# Designing an antibody Fv against a Chloracidobacterium ferredoxin subunit

The target is a Chloracidobacterium protein annotated as a ferredoxin subunit of nitrite reductase and ring-hydroxylating dioxygenase.

Target sequence: MPRVKVAALTEVRPGQMRLFALASHKVVIYNCNGRIHASEAGCPHMGASLHEGVLIGTEVTCPWHHWSFDVATGECTSNPLAPKRLMTFPATVEQGDVWVDLP

Starting Fv, with VH and VL each numbered sequentially: VH: EVQLQQSGTVLARPGASVKMSCEASGYIFTNSLVHWLKKRPGQGLEWIGTINTRPGLISYNQRFKGKAKLTAVTSTSTAYMELSSLTNEDSAVYYCTRTRARYLDKTRETYWGQGTTLTVSS VL: DIQMTQTTSSLSASLGDRVTISCRASQDIEGLLTWYQQKPDGTVKLLIYYASNLASGVPSRFSGSGSGTDYSLTISNLEQEDVANYFCQQSYIFPLTFGGGTKLEIK

Modelled complex:
Amino acid sequence: MPRVKVAALTEVRPGQMRLFALASHKVVIYNCNGRIHASEAGCPHMGASLHEGVLIGTEVTCPWHHWSFDVATGECTSNPLAPKRLMTFPATVEQGDVWVDLP
Amino acid sequence: EVQLQQSGTVLARPGASVKMSCEASGYIFTNSLVHWLKKRPGQGLEWIGTINTRPGLISYNQRFKGKAKLTAVTSTSTAYMELSSLTNEDSAVYYCTRTRARYLDKTRETYWGQGTTLTVSS
Amino acid sequence: DIQMTQTTSSLSASLGDRVTISCRASQDIEGLLTWYQQKPDGTVKLLIYYASNLASGVPSRFSGSGSGTDYSLTISNLEQEDVANYFCQQSYIFPLTFGGGTKLEIK
């Protein structure tokens, strides 16, 4: 619903992910080769801070138990039979700024 | 054919260090988790830690932090475990095992190495 | 830590029998339960992953079931080659933990 300006695009370089505190949410912004994605900050498994893991392509791997998720789709790529999905938020880039749609 | 070939039996003195190896073949090494396990007679299997060979993440059992160090060399498809400050309590058989890191990996099976026996005595 | 318990340490059964081996977790592991077969020569083979999925090459007389904290391995129509130690493992959280095993013998 609400659309929030998170940061300048230059604050999240290609291949980088960064945590931002927005309203009542903590959101991670991912720069996947110029394409911006956004998700909840906690791993759906046990709540670990995803930005402390590793981003390779569109896949983030959690540092605690090595669960992995596609940040574009929210799909669990390590354990898709488990009912865990990453909550993603629509993100757009406008005039060098990153905007995220928060529930 | 997938194989995990572990290094040979080690005889060591208290206070020494040992580095044992787990050489993988028959699958893509960087698409897997390598787990290290300890087995002592009369005790259950203990998990030491896991190295994720693609992103390079490592997780340790708290009981083995500072005791064990896990590494991997992708060019030789080999995982290593170093145990330091050896005591008699470190005498055990150590296994490496491999599981897939991603569900869509075509190599779905879990494989076990044959084990490395470590004996620590003065 | 999640404790994995196999209350039966050994079973003796006849050829053709159906046996069930239980594994209990100390907390919900959401189906992330694996069954292994360890043959007398010491080799370990994956039987079941995600509680109920047969691994490649495993005979259909093996099946897994359960959810939450309670899981079972069933072997139907027992054969001599099924003489082995059967143990469970959870992979829901670290540390990975293992059941104590159930040794199956044919009488």
């Amino acid at each position: 619903m609400p659309r929030v300006k998170v940061a300048a695009l230059t604050e999240v370089r290609p291949g980088q992910m960064r945590l931002f505190a927005l309203a009542s949410h903590k959101v991670v912004i991912y720069n996947c080769n110029g394409r911006i994605h956004a998700s909840e900050a906690g791993c759906p498994h046990m709540g670990a801070s995803l930005h402390e893991g590793v981003l390779i392509g569109t896949e983030v791997t959690c540092p605690w138990h090595h669960w992995s998720f596609d940040v574009a789709t929210g799909e669990c790529t390590s354990n898709p039979l488990a009912p865990k999905r990453l909550m993603t938020f629509p993100a757009t880039v406008e005039q060098g700024d990153v905007w995220v749609d928060l529930p | 054919e997938v194989q995990l070939q572990q290094s040979g039996t080690v005889l060591a003195r208290p206070g020494a260090s040992v580095k044992m190896s787990c050489e993988a073949s028959g699958y893509i090494f960087t698409n897997s988790l390598v787990h290290w396990l300890k087995k002592r007679p009369g005790q259950g299997l203990e998990w030491i830690g896991t190295i994720n060979t693609r992103p390079g993440l490592i997780s340790y059992n708290q009981r083995f932090k500072g005791k064990a160090k896990l590494t991997a060399v992708t060019s030789t498809s080999t995982a290593y475990m170093e145990l330091s400050s050896l005591t008699n309590e470190d005498s055990a058989v150590y296994y490496c095992t491999r599981t897939r890191a991603r569900y869509l990996d075509k190599t779905r099976e879990t494989y076990w190495g044959q084990g490395t026996t470590l004996t620590v005595s003065s | 830590d999640i404790q994995m318990t196999q209350t039966t340490s050994s079973l003796s059964a006849s050829l053709g029998d159906r046996v069930t081996i239980s594994c209990r977790a100390s907390q919900d592991i959401e189906g992330l339960l694996t069954w292994y077969q360890q043959k007398p020569d010491g080799t370990v083979k994956l039987l079941i992953y995600y509680a109920s999925n047969l691994a490649s090459g495993v005979p259909s007389r093996f099946s897994g079931s359960g959810s939450g904290t309670d899981y079972s391995l069933t072997i139907s129509n027992l054969e001599q080659e099924d003489v082995a130690n059967y143990f469970c493992q959870q992979s829901y959280i670290f540390p990975l933990t293992f059941g104590g095993g159930t040794k199956l013998e044919i009488k």

Every structure and binding effect described here is a computer prediction, not a measurement.

## 1. What does VH Tyr103His + VH Arg108Glu + VL Ile93Asp do?

VH Tyr103 makes a backbone hydrogen bond with target Thr77 and rests on Pro80 and Leu81. VH Arg108 has no lasting contact, and VL Ile93 lies against target Met46 and His65.

Predicted affinity is higher than at the start, so this variant becomes the reference, the design on which further changes are made. VH His103 keeps the Thr77 bond and adds one to the target's Ser78 backbone. VL Asp93 hydrogen-bonds to target His65, while VL Phe94 loses its backbone bond to that residue. The new polar pairings may help, but no change is tested alone.

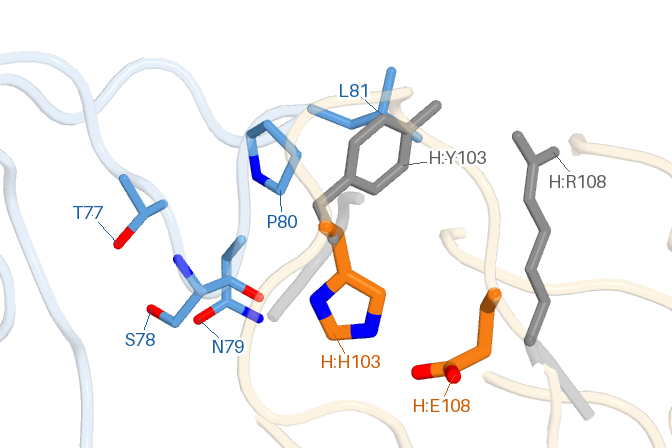
VH Tyr103His and VH Arg108Glu with target Thr77 through Leu81, showing old side chains in gray, new ones in orange and target residues in blue. These views use one predicted model apiece and draw its polar contacts as dashes; the text counts only contacts that most of the models share.

## 2. How does VL Phe94Leu fare?

VL Phe94, in CDR-L3, sits against target His65. With leucine there, predicted affinity is much lower, and the reference stands. Leucine still touches His65, so the contacts alone do not explain the drop. A flat aromatic ring may fit against histidine better than a branched side chain does.

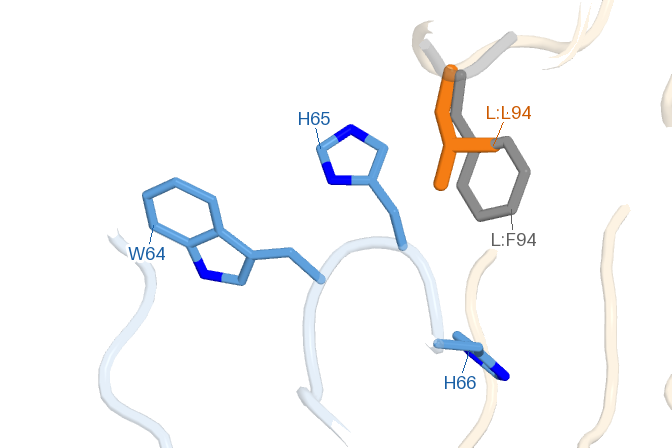
VL Phe94Leu with target Trp64, His65 and His66.

## 3. What follows from VH Asn31Asp?

VH Asn31, in CDR-H1, has no stable contact with the target. The change gives higher predicted affinity and is carried forward. The aspartate makes no stable contact either. Its added charge could act at a distance, but that is a guess.

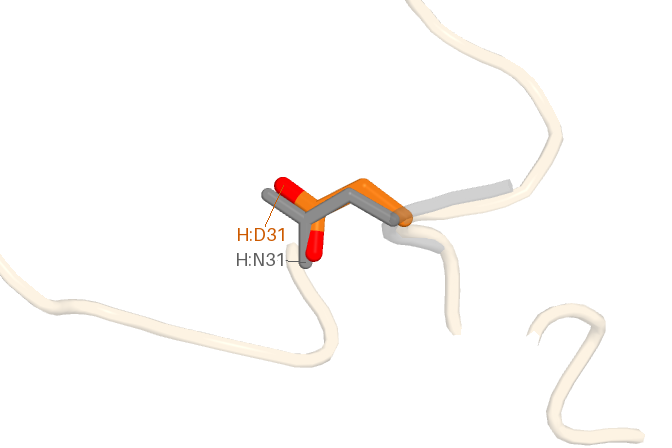
VH Asn31Asp, with no target residue near enough to draw.

## 4. What about VH Leu57Phe + VL Glu30Gln + VL Phe94Trp?

VH Leu57 nestles among target Val54, Thr61, Pro63 and His66. VL Glu30 forms a salt bridge with target Lys84, and VL Phe94 touches target Trp64 and His65.

Predicted affinity is far lower, and the variant is dropped. No reliable binding position emerges. Larger rings may crowd both sites, and glutamine lacks the charge for a salt bridge, but these effects cannot be separated.

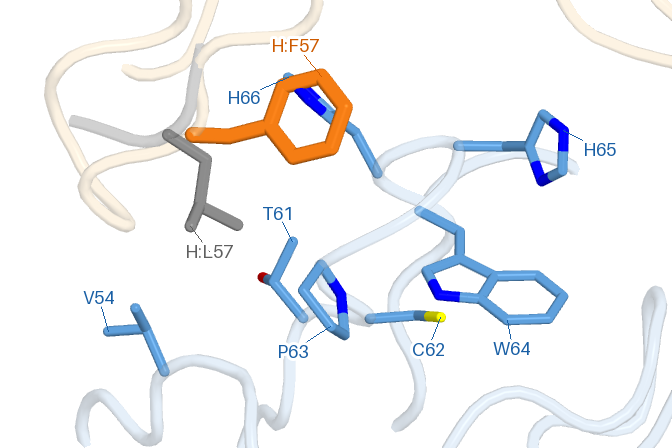
VH Leu57Phe, superimposed on the reference pose, with target Val54 and Thr61 through His66.

## 5. What comes of VH Arg54Gly + VH Leu104His + VL Phe94Ile?

VH Arg54 lies along target Ile56 and forms a salt bridge with Glu59. VH Leu104 touches target Thr77, and VL Phe94 touches target Trp64 and His65.

This combination has lower predicted affinity and is not kept. The glycine only grazes Ile56 and loses the salt bridge, the histidine stays on Thr77, and the isoleucine reaches only His65. VH Ser59 also loses its bond to the target's Trp64 backbone, although VH Asn52 gains one to His66. The loss may be spread over several sites.

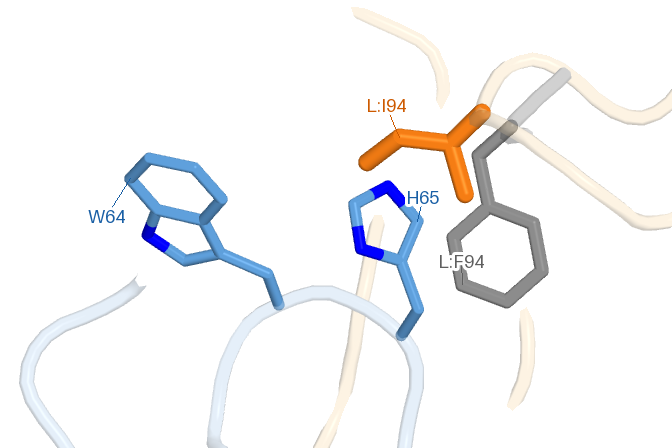
VL Phe94Ile with target Trp64 and His65.

## 6. Does VH Ile58Ser make a difference?

VH Ile58, in CDR-H2, only brushes target His66. Predicted affinity is lower with serine, so isoleucine stays. Serine makes the same faint contact, which leaves the result unexplained. Isoleucine may help position its neighbours, VH Leu57 and Ser59.

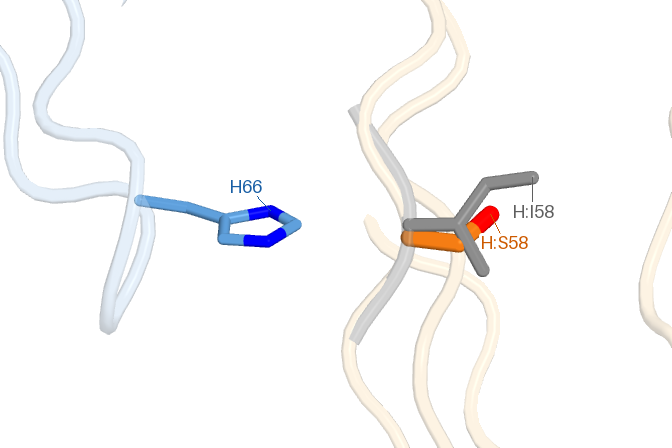
VH Ile58Ser with target His66.

## 7. What happens with VH Leu57Ala?

VH Leu57 covers the patch formed by target Val54, Thr61, Pro63 and His66. This single change makes predicted affinity much lower and is discarded. The Fv no longer has a dependable modelled position on the target. Alanine is probably too short to cover this largely nonpolar surface.

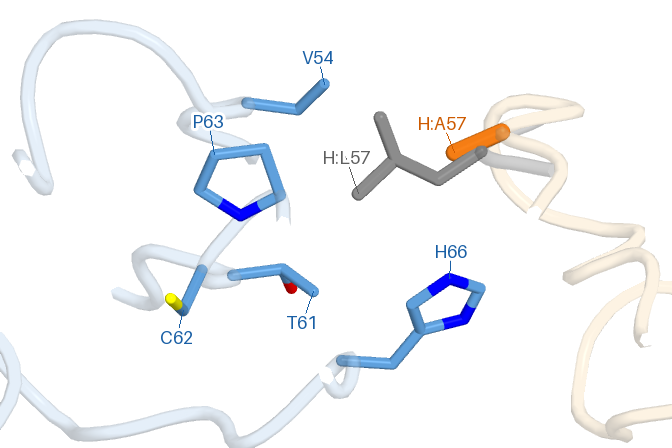
VH Leu57Ala, superimposed on the reference pose, with target Val54, Thr61, Cys62, Pro63 and His66.

## 8. How does VH Thr50Ile + VH Arg54Met + VL Asp93Asn compare?

VH Thr50 skims target His66, and VH Arg54 engages target Ile56 and Glu59. VL Asp93 touches target Met46 and hydrogen-bonds to His65.

The reference holds, because predicted affinity is lower. The isoleucine and asparagine reproduce the old contacts, while methionine keeps Ile56 but cannot pair with Glu59. The missing salt bridge is one possible cause, though VH Leu33 also leaves target His66.

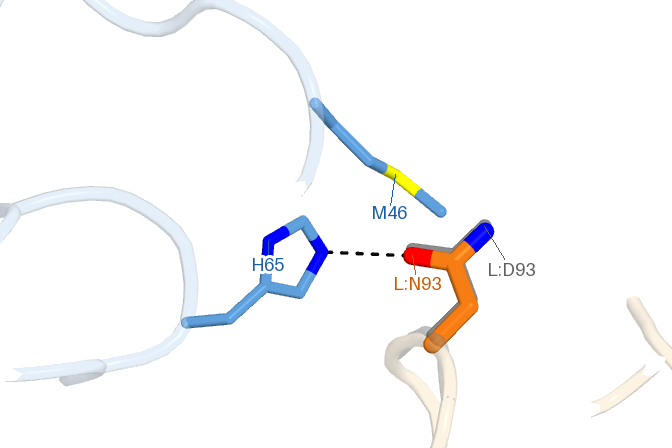
VL Asp93Asn with target Met46 and His65.

## 9. What is the effect of VH His103Leu + VL Leu32Phe + VL Tyr92Lys?

VH His103 hydrogen-bonds to the backbone of target Thr77 and Ser78 and touches Pro80. VL Leu32 rests on target Trp67. VL Tyr92 lies against target His45 and Met46, with its backbone bonded to His45.

Predicted affinity is essentially unchanged, and the reference remains. The bonds to Thr77 and His45 survive, as suits bonds made by the binder's backbone. The Ser78 bond and the VH Arg54 salt bridge disappear, while VL Phe32 additionally reaches target Ala82. Gains and losses may cancel.

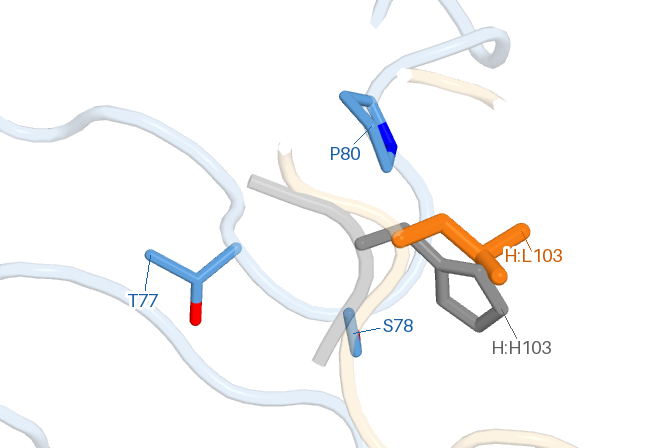
VH His103Leu with target Thr77, Ser78 and Pro80.

## 10. Where does VH Asn52Ala + VH Pro55Ser + VL Tyr50Ile lead?

VH Asn52 touches target His66, and VH Pro55 sits on target Val54 and Thr61. VL Tyr50 hydrogen-bonds to the target's Leu81 backbone and lies against Leu81 and Ala82.

The result is much lower predicted affinity, so none of these is kept. Alanine and serine retain the old contacts, but isoleucine loses both the hydrogen bond and Ala82. That makes VL position 50 a plausible cause, although the smaller VH side chains may contribute.

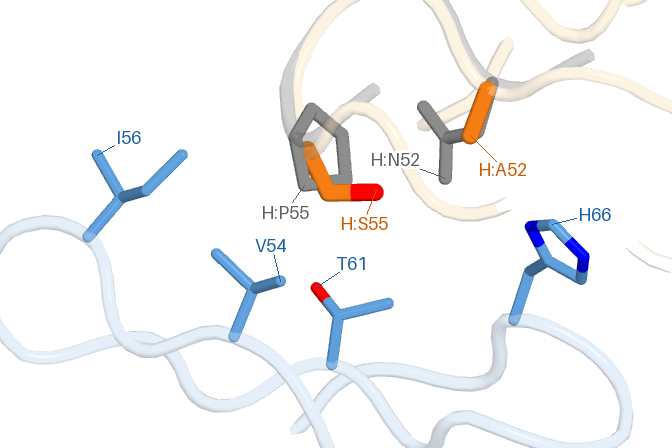
VH Pro55Ser and VH Asn52Ala with target Val54, Ile56, Thr61 and His66.

## 11. What does VH Arg54Thr + VH Ile58Val + VH Ser59Ile bring?

In CDR-H2, VH Arg54 meets target Ile56 and Glu59, and VH Ile58 is at the fringe of target His66. VH Ser59 hydrogen-bonds to target His66 and the Trp64 backbone.

Predicted affinity is far lower, and the variant is set aside. Its placement on the target is uncertain. Replacing serine's small hydroxyl with a bulky hydrocarbon could disrupt a polar site, and the arginine's charge is gone too.

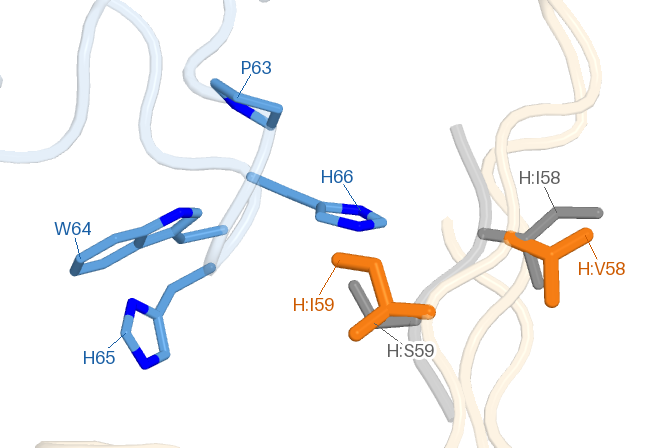
VH Ser59Ile and VH Ile58Val, superimposed on the reference pose, with target Pro63 through His66.

## 12. How about VH Leu104Asp?

VH Leu104, in CDR-H3, leans on target Thr77. Aspartate gives lower predicted affinity, so leucine is retained. The new side chain scarcely reaches Thr77. A short, charged group probably prefers water to the threonine's surface.

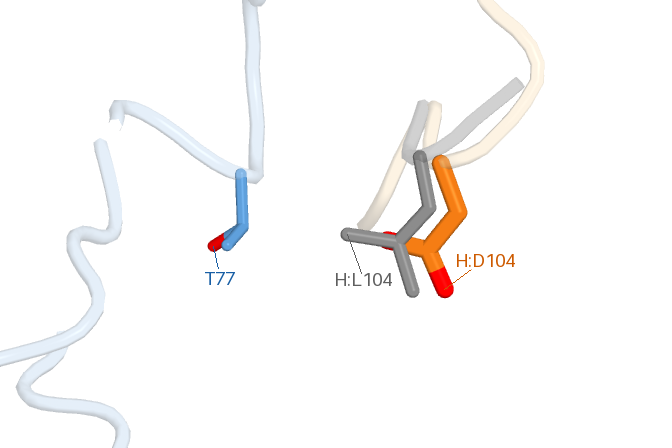
VH Leu104Asp with target Thr77.

## 13. What results from VH Arg54Gln + VH Leu57Gln + VL Asp93Asn?

VH Arg54 contacts target Ile56 and Glu59, VH Leu57 covers the target's Val54 and Pro63 patch, and VL Asp93 meets target Met46 and His65.

With all three amides, predicted affinity is much lower, and the reference stays. No trustworthy complex is modelled. Variant 8 stays in place with VL Asn93 and without VH Arg54, so suspicion falls on the polar glutamine at VH position 57, without proof.

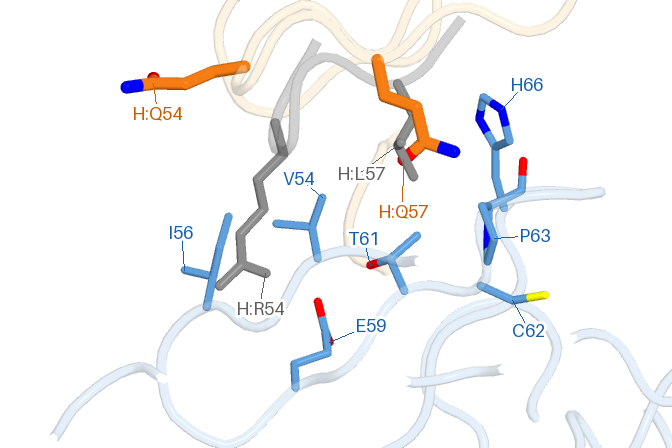
VH Leu57Gln and VH Arg54Gln, superimposed on the reference pose, with target Val54, Ile56, Glu59, Thr61, Cys62, Pro63 and His66.

## 14. How does VH Pro55Thr + VL Ile29Val + VL Gly31Lys turn out?

VH Pro55 rests on target Val54 and Thr61. Neither VL Ile29 nor VL Gly31 has a persistent target contact.

Predicted affinity is higher, making this the new reference. Threonine keeps proline's contacts, and the new VL residues still make no lasting ones. VH Asn52 gains a hydrogen bond to target His66 as VH Leu57 loses touch with it. CDR-H2 may have settled differently, but no single change can take the credit.

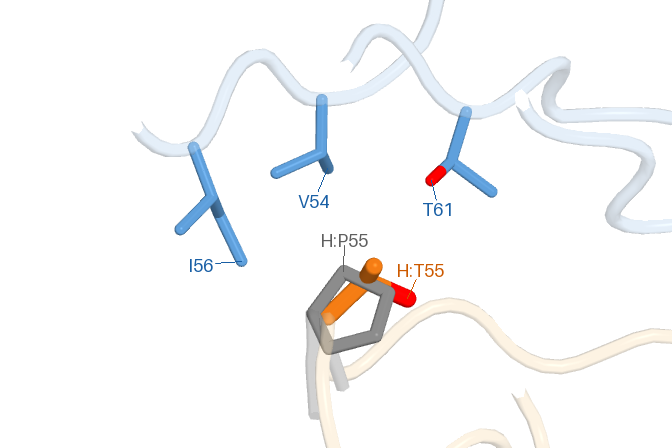
VH Pro55Thr with target Val54, Ile56 and Thr61.

## 15. What does VH Leu33Arg + VH Arg54Phe + VL Phe94Tyr do?

VH Leu33 touches target His66, and VH Arg54 contacts target Ile56 and Glu59. VL Phe94 now spans target Trp64, His65 and His66.

The variant is dropped, with far lower predicted affinity. Its binding position cannot be established. A long, charged arginine and an extra hydroxyl may both crowd the area around His66, and phenylalanine cannot form a salt bridge with Glu59.

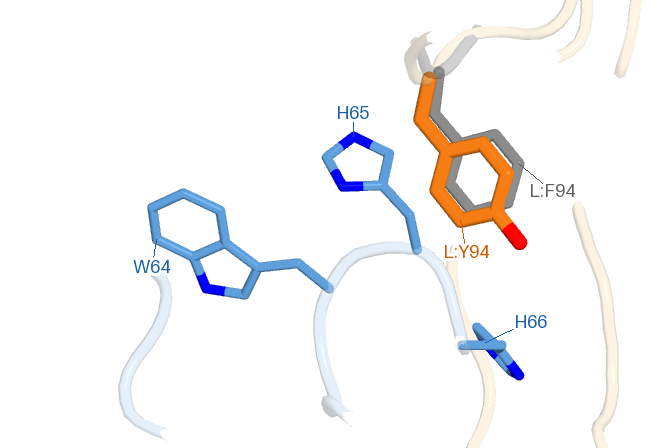
VL Phe94Tyr, superimposed on the reference pose, with target Trp64, His65 and His66.

## 16. What happens with VH Arg54Thr + VH Leu57Met + VL Tyr50Phe?

VH Arg54 reaches target Ile56 and Glu59, and VH Leu57 covers target Val54, Thr61 and Pro63. VL Tyr50 lies on target Leu81 and Ala82, bonding to the Leu81 backbone.

Predicted affinity is lower, so the reference is unchanged. Methionine covers leucine's patch and extends to target Gly53. Threonine loses Glu59 and most of the Ile56 contact, while phenylalanine keeps the packing without the hydrogen bond. The lost polar interactions are plausible causes.

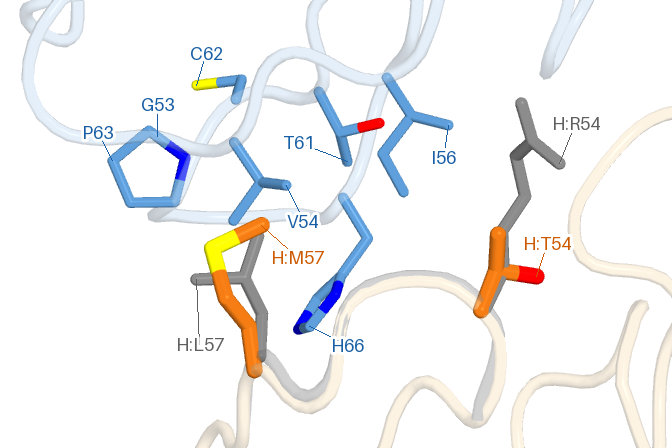
VH Leu57Met and VH Arg54Thr with target Gly53, Val54, Ile56, Thr61, Cys62, Pro63 and His66.

## 17. What follows from VH Ile58Asn?

VH Ile58 has only marginal contact with target His66. Asparagine makes predicted affinity much lower and is not adopted. No convincing bound arrangement remains. Together with the serine variant, this suggests that a nonpolar residue here supports the shape of CDR-H2.

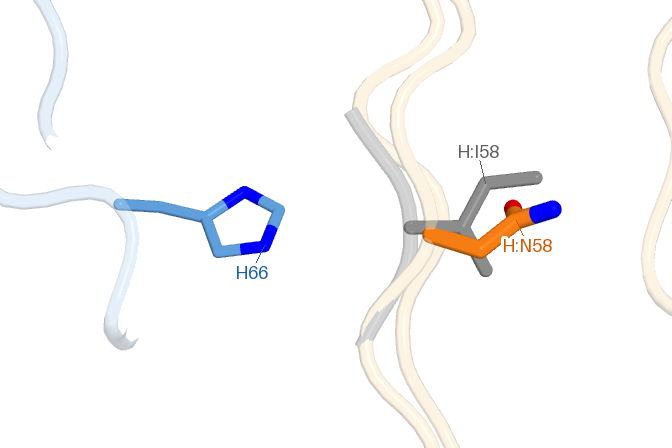
VH Ile58Asn, superimposed on the reference pose, with target His66.

## The resulting design

The best design is variant 14, which also carries the changes from variants 1 and 3. Its predicted affinity is far higher than that of the starting Fv, and its interface is modelled with confidence.

Final sequence: VH: EVQLQQSGTVLARPGASVKMSCEASGYIFTDSLVHWLKKRPGQGLEWIGTINTRTGLISYNQRFKGKAKLTAVTSTSTAYMELSSLTNEDSAVYYCTRTRARHLDKTEETYWGQGTTLTVSS VL: DIQMTQTTSSLSASLGDRVTISCRASQDVEKLLTWYQQKPDGTVKLLIYYASNLASGVPSRFSGSGSGTDYSLTISNLEQEDVANYFCQQSYDFPLTFGGGTKLEIK

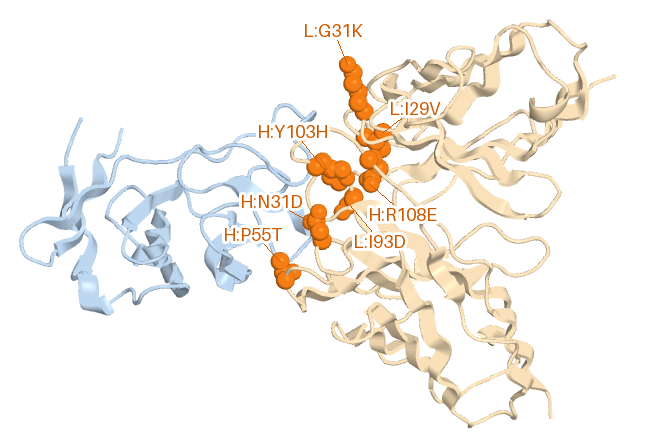
The final complex, with the target in pale blue, the Fv in pale orange and side chains that differ from the start as orange spheres.

## What this target wants from a binder

The predictions favor a medium-sized nonpolar side chain at VH 57, over target Val54, Thr61 and Pro63, and phenylalanine at VL 94, against target Trp64, His65 and His66. Single changes also support isoleucine at VH 58 and leucine at VH 104.

The polar contacts rest on weaker evidence, from combined changes. The favored design has VH Asn52 and Ser59 bonded to target His66, VH His103 to the Thr77 and Ser78 backbone, VL Asp93 to His65, and VL Tyr50 to the Leu81 backbone. VH Arg54 and VL Glu30 complement target Glu59 and Lys84. Every variant replacing VH Arg54 has lower predicted affinity, although variant 9 loses its salt bridge at no net cost. VH 103 and VL 92, which bond through their backbones, appear more tolerant.

The predictions argue against alanine at VH 57, polar residues at VH 58, aspartate at VH 104 and leucine at VL 94. With less certainty, they also discourage bulky or polar replacements at VH 57, any other side chain tried at VL 94, and loss of the hydroxyls at VH 59 and VL 50.